# A minibinder against a bacterial ABM domain-containing protein

The binder covers a largely helical surface of its target, a bacterial ABM domain-containing protein. Hydrophobic side chains lie beside glycines that leave the backbone exposed, with a few charged residues nearby.

Target sequence: MADGSFRLIIRQGINVGKIYDFRKLAEEFTSCTQAEEPGTLGYEWFVNEDGSECYLNEYYRDSEAFLTHFASIGPKIGQMLTISPLLEAIVLGDPSAEVKRALSMLEPKYYMPVVGFCR

Starting minibinder, 90 residues: SKLTVKQRIMLIYMFIDAGNLEPEIEDGNKIFDSEEASLKLIELDEEDEDGNRLYRLDVTDEDGDTETAEAYAPADASDADVLHEAAKEF

Structure prediction before any mutation:
């Protein structure tokens, strides 16, 4: 079993009047991640119809890829959280204990793999 | 909106994990500063029955407002370990 891959699904609010600032930051984070992190296999932002919430879908090849992203984004994420507060975190997969520790303050909900494929 | 207390602790933890933040020492206490948060970590002179040390964490926002909690952590705990334990108490 390839025990390293997993998804982190993040839900954030978007403060009233901040949708443009939110999109700008999301584009910057995405560009940096895409350029610098080959182990981050997916990094996708979605907004609801009225621009009040988003989902971010993160897909990591393994736990080391996540830890690389975590260390990289840490100095930068404060600007985003000021305008787009974190509401919920969900982990799909079984990442390492070190990843679980890094994510512990988010109090994520963990779902273990059962069956499926991704092309 | 302002960052929550847990989010401020998370940001400092992420700076520590990146190797980008070392504490200042003031009267034996550790001060962790960033643009978004200031944390003061104080080891109190108390132990539980298992030998864990009692710590106080003061979290100060950009307006100077401070929230405080206490938590036990192992005597040999890293700063990151103590921050994780204290975050549960907010």
């Amino acid at each position: 079993m390839a025990d390293g891959s997993f998804r982190l699904i993040i839900r954030q609010g978007i403060n009233v009047g901040k949708i443009y600032d939110f999109r700008k930051l999301a584009e910057e984070f995405t560009s940096c991640t895409q350029a610098e992190e080959p182990g981050t296999l997916g990094y996708e932002w979605f907004v609801n119809e009225d621009g009040s919430e988003c989902y971010l879908n993160e897909y990591y090849r393994d736990s080391e890829a996540f830890l690389t992203h975590f260390a990289s984004i840490g100095p930068k994420i404060g600007q985003m959280l000021t305008i787009s507060p974190l509401l919920e975190a969900i982990v799909l997969g079984d990442p390492s204990a070190e990843v679980k520790r890094a994510l512990s303050m988010l109090e994520p909900k963990y779902y273990m793999p059962v069956v499926g494929f991704c092309r | 909106s302002k960052l929550t207390v847990k989010q401020r602790i998370m940001l400092i933890y992420m700076f520590i994990d990146a190797g980008n933040l070392e504490p200042e020492i003031e009267d034996g206490n550790k001060i962790f500063d960033s643009e978004e948060a200031s944390l003061k970590l104080i080891e109190l002179d108390e132990e539980d029955e298992d030998g864990n040390r009692l710590y106080r964490l003061d979290v100060t926002d950009e307006d100077g407002d401070t929230e405080t909690a206490e938590a036990y952590a192992p005597a040999d705990a890293s700063d990151a370990d103590v921050l994780h334990e204290a975050a549960k108490e907010f």

All structures and binding changes here are computed predictions, not laboratory measurements.

Helix 1 of the binder lies along the target stretch from F70 to L81 and reaches across to target M105. Helix 2 meets target R101, S104 and M105. Mutations are always in the binder, and each trial is compared with the reference, the best design up to that point.

## The two helices and the loop at E36

Trial 1 tests Y13→H/H84→Y. Binder Y13 rests against target F70 and M105, while H84 touches target R101 and M105 and hydrogen-bonds to S104. Should the pair be adopted, the target is predicted to be held more weakly. The variant cannot be placed reliably, so there are no new contacts to show which mutation is responsible.

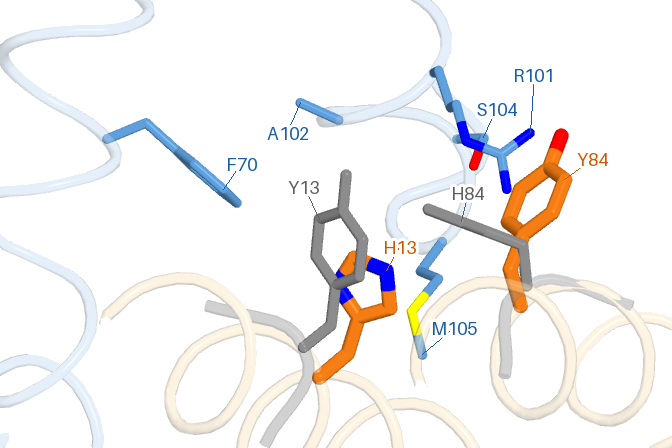
Y13→H/H84→Y near target F70, R101 and M105, with old side chains in gray, new ones in orange and target residues in blue. In every panel, a dashed line is a polar contact in that particular model; only those that persist from model to model count as bonds in the text.

Trial 2 combines K6→N/L11→E/D17→A on helix 1. K6 forms a salt bridge with target E107, L11 covers target I77 and G78, and D17 grazes target F70. The combination makes predicted binding weaker, and no dependable pose emerges. Putting a charge against a nonpolar patch is a plausible cost, though the three effects cannot be separated.

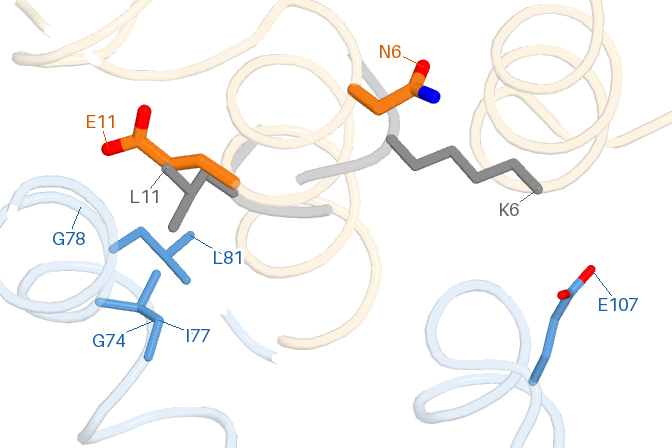
K6→N and L11→E with target I77, G78, L81 and E107.

Trial 3 is E36→G/D81→E. Binder E36 sits against target G78, and binder D81 pairs with target R101. The variant shows poorer modelled binding, with its position on the target uncertain. Glycine may loosen the loop, or the longer glutamate may fit the salt bridge less well despite keeping the charge.

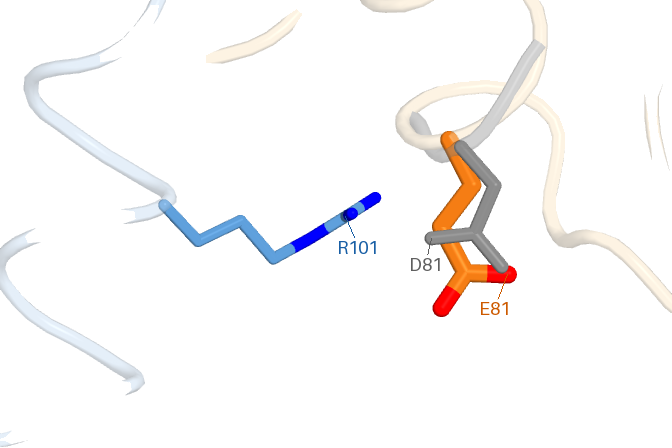
D81→E beside target R101, with the variant overlaid on the reference pose.

Trial 4 takes H84→Y alone, replacing the histidine that meets target R101, S104 and M105. Should it be adopted, the target is expected to be held about equally tightly, so the reference stays. Tyrosine keeps only the contact with target R101, which suggests that the hydrogen bond to S104 is dispensable. This mutation alone does not account for trial 1.

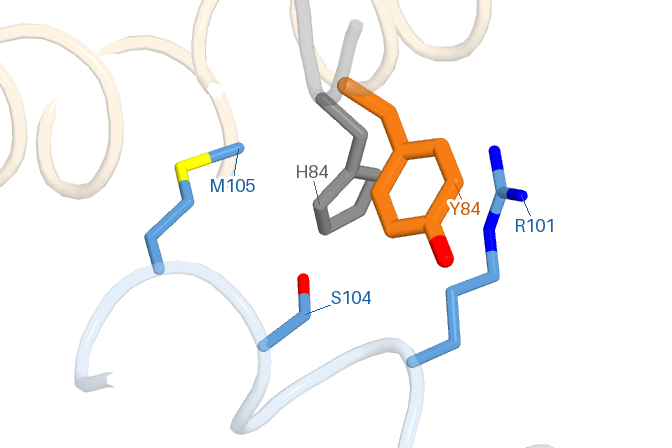
H84→Y beside target R101, S104 and M105.

Trial 5 pairs S1→A/A87→M. Binder S1 only brushes target N15 and T82, whereas A87 lies against target M105. The pair makes computed binding weaker and leaves the pose unresolved. Methionine may be too large for the space alanine occupies, although a contribution from S1→A is not excluded.

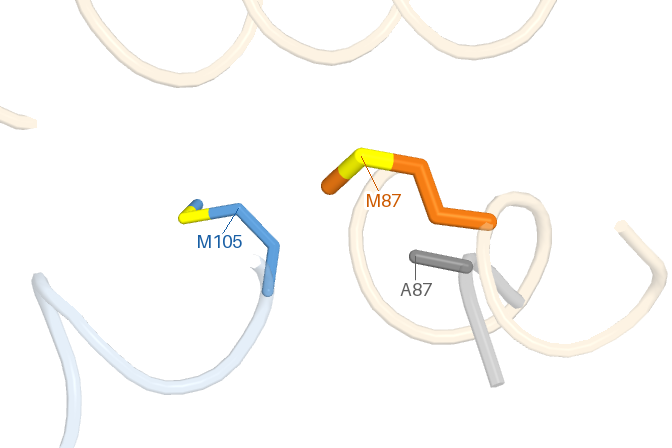
A87→M next to target M105.

Trial 6 tests Q7→N/H84→K/A87→L. Q7 has marginal contact with target L86, while H84 and A87 both lean on target M105. The variant shows poorer predicted binding and has no trustworthy placement. Lysine could be repelled by target R101, and leucine could crowd target M105. The starting design remains the reference.

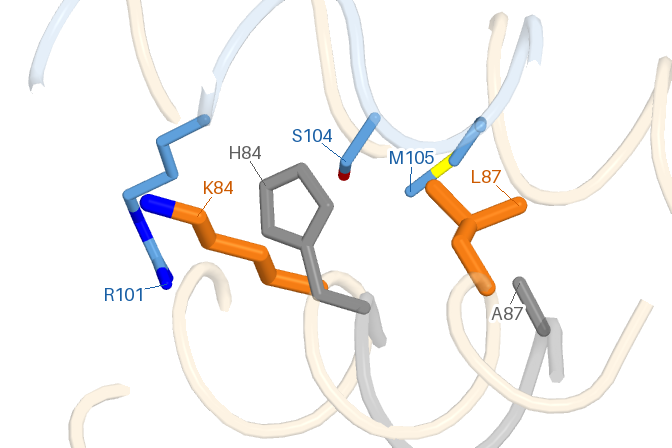
H84→K and A87→L overlaid on the reference pose, with target R101, S104 and M105.

## The target stretch from G74 to T82 and its surroundings

Trial 7 introduces F15→Q/N20→Y. Binder F15 lies on target P75, which loop residue N20 only just reaches. Should these mutations be adopted, the target is predicted to be held far more tightly, and the variant becomes the reference.

Binder Q15 now hydrogen-bonds to the backbone of target G74, and Y20 covers target G74 and P75. The likely logic is a division of labour: an amide meets backbone that glycine leaves accessible, while a ring from the loop takes over the proline. Neither mutation is tested alone. Elsewhere, binder S1 and L3 engage target T82, and M10 reaches target L81 in place of L106. Binder K6 loses its salt bridge, and Y13 leaves target F70.

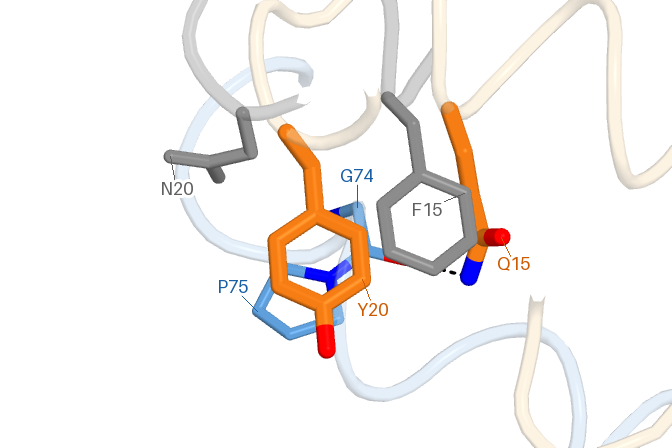
F15→Q/N20→Y at target G74 and P75.

Trial 8 applies E36→G/H84→K. In the new reference, E36 touches target G78 and T82 and hydrogen-bonds to the backbone of Q79, while H84 meets target S104 and M105. The pair makes modelled binding far weaker, with no reliable pose. Losing the glutamate may remove an anchor, and lysine may again suit the area near target R101 poorly.

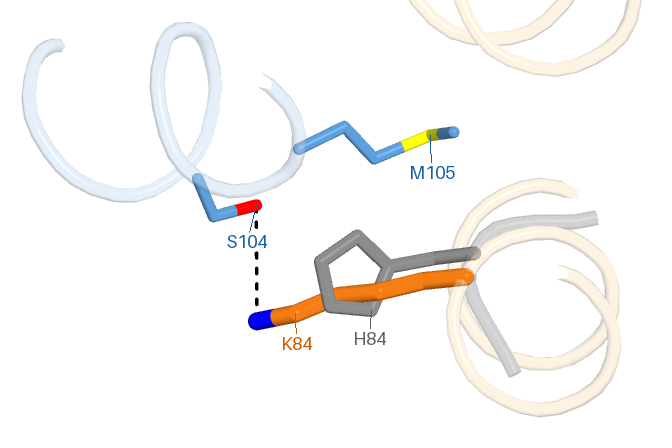
H84→K beside target S104 and M105.

Trial 9 makes two conservative mutations, L3→M/E36→D. L3 contacts target L81 and T82, and E36 spans target G78, Q79 and T82. The variant shows poorer computed binding. M3 retains only target L81, and D36 scarcely reaches its former partners. Binder S1 loses its hydrogen bond, and M10 moves from target L81 back to L106. Aspartate has the same charge as glutamate but is one carbon shorter, so reach may be what counts at position 36, though L3→M could share the cost.

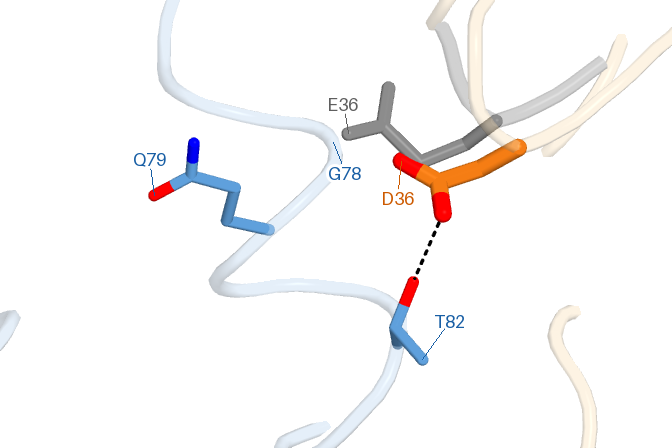
E36→D with target G78, Q79 and T82.

## The patch around target F70 and M105

Trial 10 tests L11→Q/M14→K in helix 1. L11 nestles against target I77, G78 and L81, and M14 against target F70. Should both be adopted, the target is expected to be held far more weakly. No credible pose is found. Burying an amide and a charge against nonpolar side chains probably costs their interactions with water and returns little.

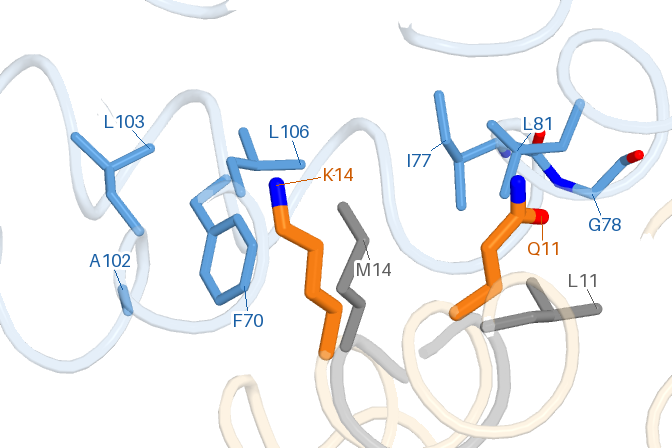
L11→Q/M14→K overlaid on the reference pose, among target F70, I77, L81 and L106.

Trial 11 isolates Y13→H. At this stage the tyrosine touches target M105 and hydrogen-bonds to the backbone of target R101. Y13→H makes predicted binding far stronger and is carried forward. Histidine keeps the M105 contact without the hydrogen bond, and binder M10 loses target L81, so the contacts do not explain the gain. The same mutation belongs to the unfavorable pair in trial 1, which suggests that its effect depends on the rest of the binder.

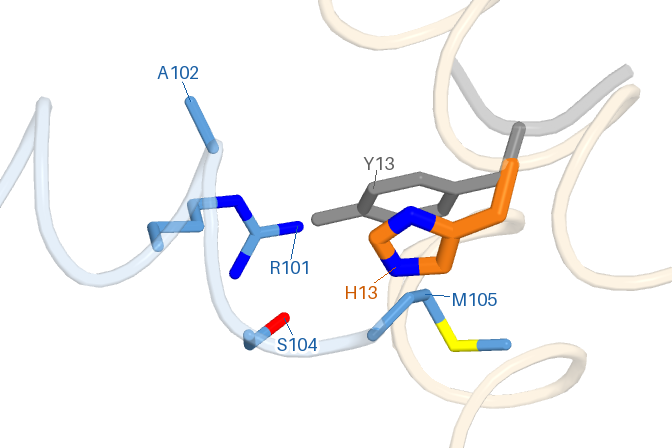
Y13→H near target R101, A102, S104 and M105.

Trial 12 repeats H84→Y on this reference, where the histidine lies against target S104 and M105. The variant shows essentially unchanged binding in the prediction and is not kept. Tyrosine touches the same residues, so either ring appears to serve, as in trial 4.

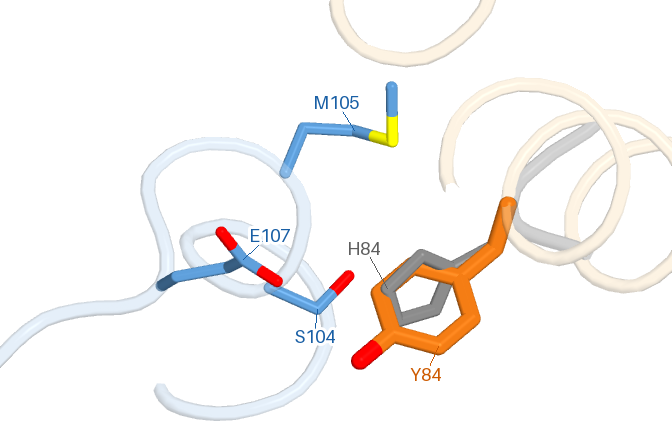
H84→Y with target S104, M105 and E107.

Trial 13 combines D17→V/S78→D/H84→Y. D17 touches target F70, binder S78 hydrogen-bonds from a loop to target R101, and H84 rests on target S104 and M105. Should the set be adopted, the target is predicted to be held more tightly, and all three mutations enter the reference.

V17 contacts target F70 and A102, binder D78 forms a salt bridge with target R101, and Y84 keeps the histidine's partners. Binder M14 also gains target L106. Since H84→Y alone changes little, the benefit probably involves the other two mutations: a nonpolar side chain on a nonpolar patch, an acid beside an arginine, or both.

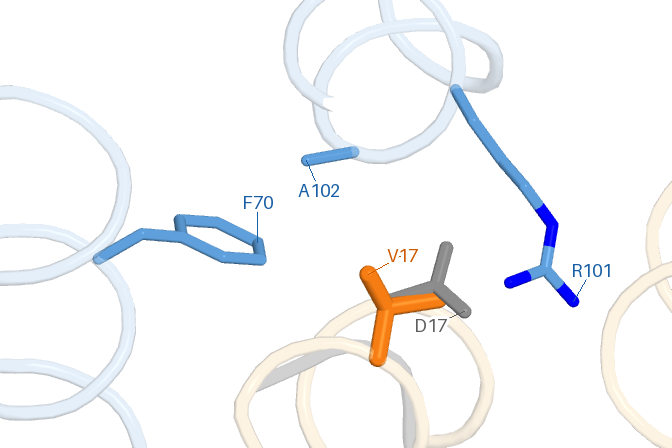
D17→V beside target F70, R101 and A102.

## Helix 1 and the neighboring contacts

Trial 14 is S1→Q/L3→S/A87→I. S1 skims target N15 and T82, L3 sits on target L81 and T82, and A87 meets target M105. The combination makes modelled binding weaker. Q1 reaches target N15 and I87 still touches target M105, but S3 largely gives up the leucine's contacts. Binder M14 also loses target I77 and L106, and E36 loses target G78. Less hydrophobic cover at position 3 or more bulk at position 87 may unsettle the wider fit.

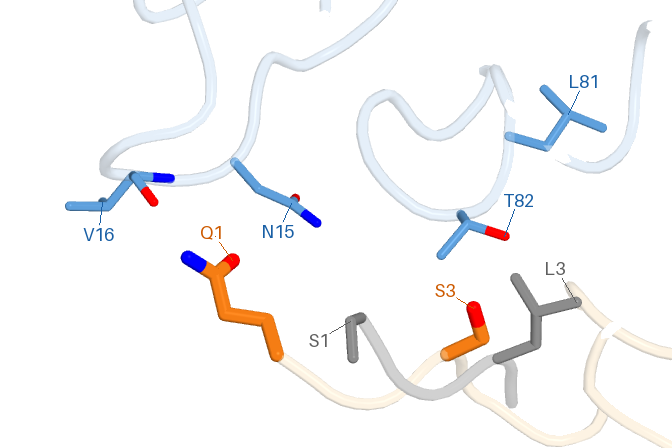
S1→Q and L3→S near target N15, V16, L81 and T82.

Trial 15 tests A18→V alone, at an alanine that lies against target F70. The variant shows far poorer predicted binding. Valine touches target L67 as well as F70, but the binder shifts. Although L3, Q15 and V17 find new contacts, L11 loses target G78 and M14 loses target I77 and L106. The branched side chain seems to act as a wedge, displacing the middle of helix 1.

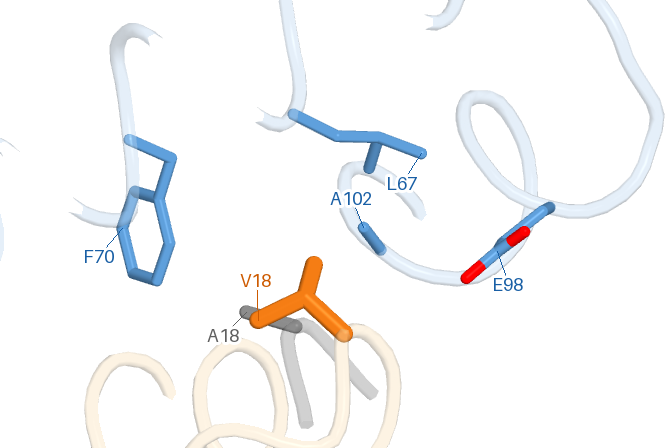
A18→V near target L67, F70, E98 and A102, with the reference binder overlaid on the variant's pose.

Trial 16 combines L3→E/Q15→Y/E36→N. L3 covers target L81 and T82, Q15 bonds to the backbone of target G74, and E36 engages target G78, Q79 and T82. Should these be adopted, the target is expected to be held far more weakly.

The binder settles in a different position, where E3 has no consistent partner. Y15 touches target F70 and G74 and hydrogen-bonds to their backbones, and N36 does likewise with target G78. Binder Q7 gains target P85 and L86, and M10 also reaches L86, but L11 loses target G78 and L81, and M14 loses target I77. The new hydrogen bonds apparently do not offset the disturbed hydrophobic packing, though no single mutation can be blamed.

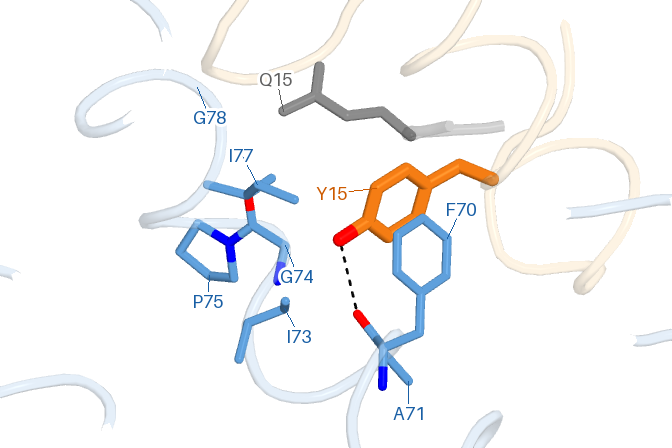
Q15→Y among target F70, G74, P75 and G78.

## The whole interface

The best design is the reference from trial 13. It carries Y13→H/F15→Q/D17→V/N20→Y/S78→D/H84→Y, has a confidently modelled interface, and is predicted to bind far better than the starting design.

Final sequence: SKLTVKQRIMLIHMQIVAGYLEPEIEDGNKIFDSEEASLKLIELDEEDEDGNRLYRLDVTDEDGDTETAEAYAPADADDADVLYEAAKEF

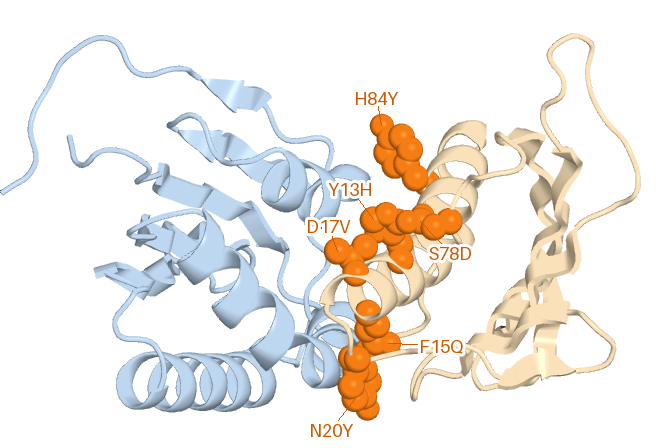
The final complex, with the target in pale blue, the binder in pale orange and side chains that differ from the start as orange spheres.

The predictions favor a hydrophobic face on the binder, formed by L3, M10, L11, M14 and V17, over target F70, I77, L81, A102, M105 and L106. At target G74 and P75 they favor binder Q15 and Y20 together, an amide for the backbone and a ring for the proline. With that pair present, histidine is preferred to tyrosine at binder position 13.

Around this face, the models favor a full-length glutamate at binder position 36 to reach the backbone of target Q79, and aspartates at binder positions 78 and 81 to pair with target R101. Binder position 84 accepts histidine or tyrosine. Alanine is preferred to valine at position 18, and a small residue probably suits position 87 too.

The clearest thing the predictions disfavor is added bulk at binder position 18. On the less direct evidence of combined mutations, they also disfavor polar or charged residues at positions 3, 11 and 14, a shorter side chain at 36, lysine at 84 and large residues at 87.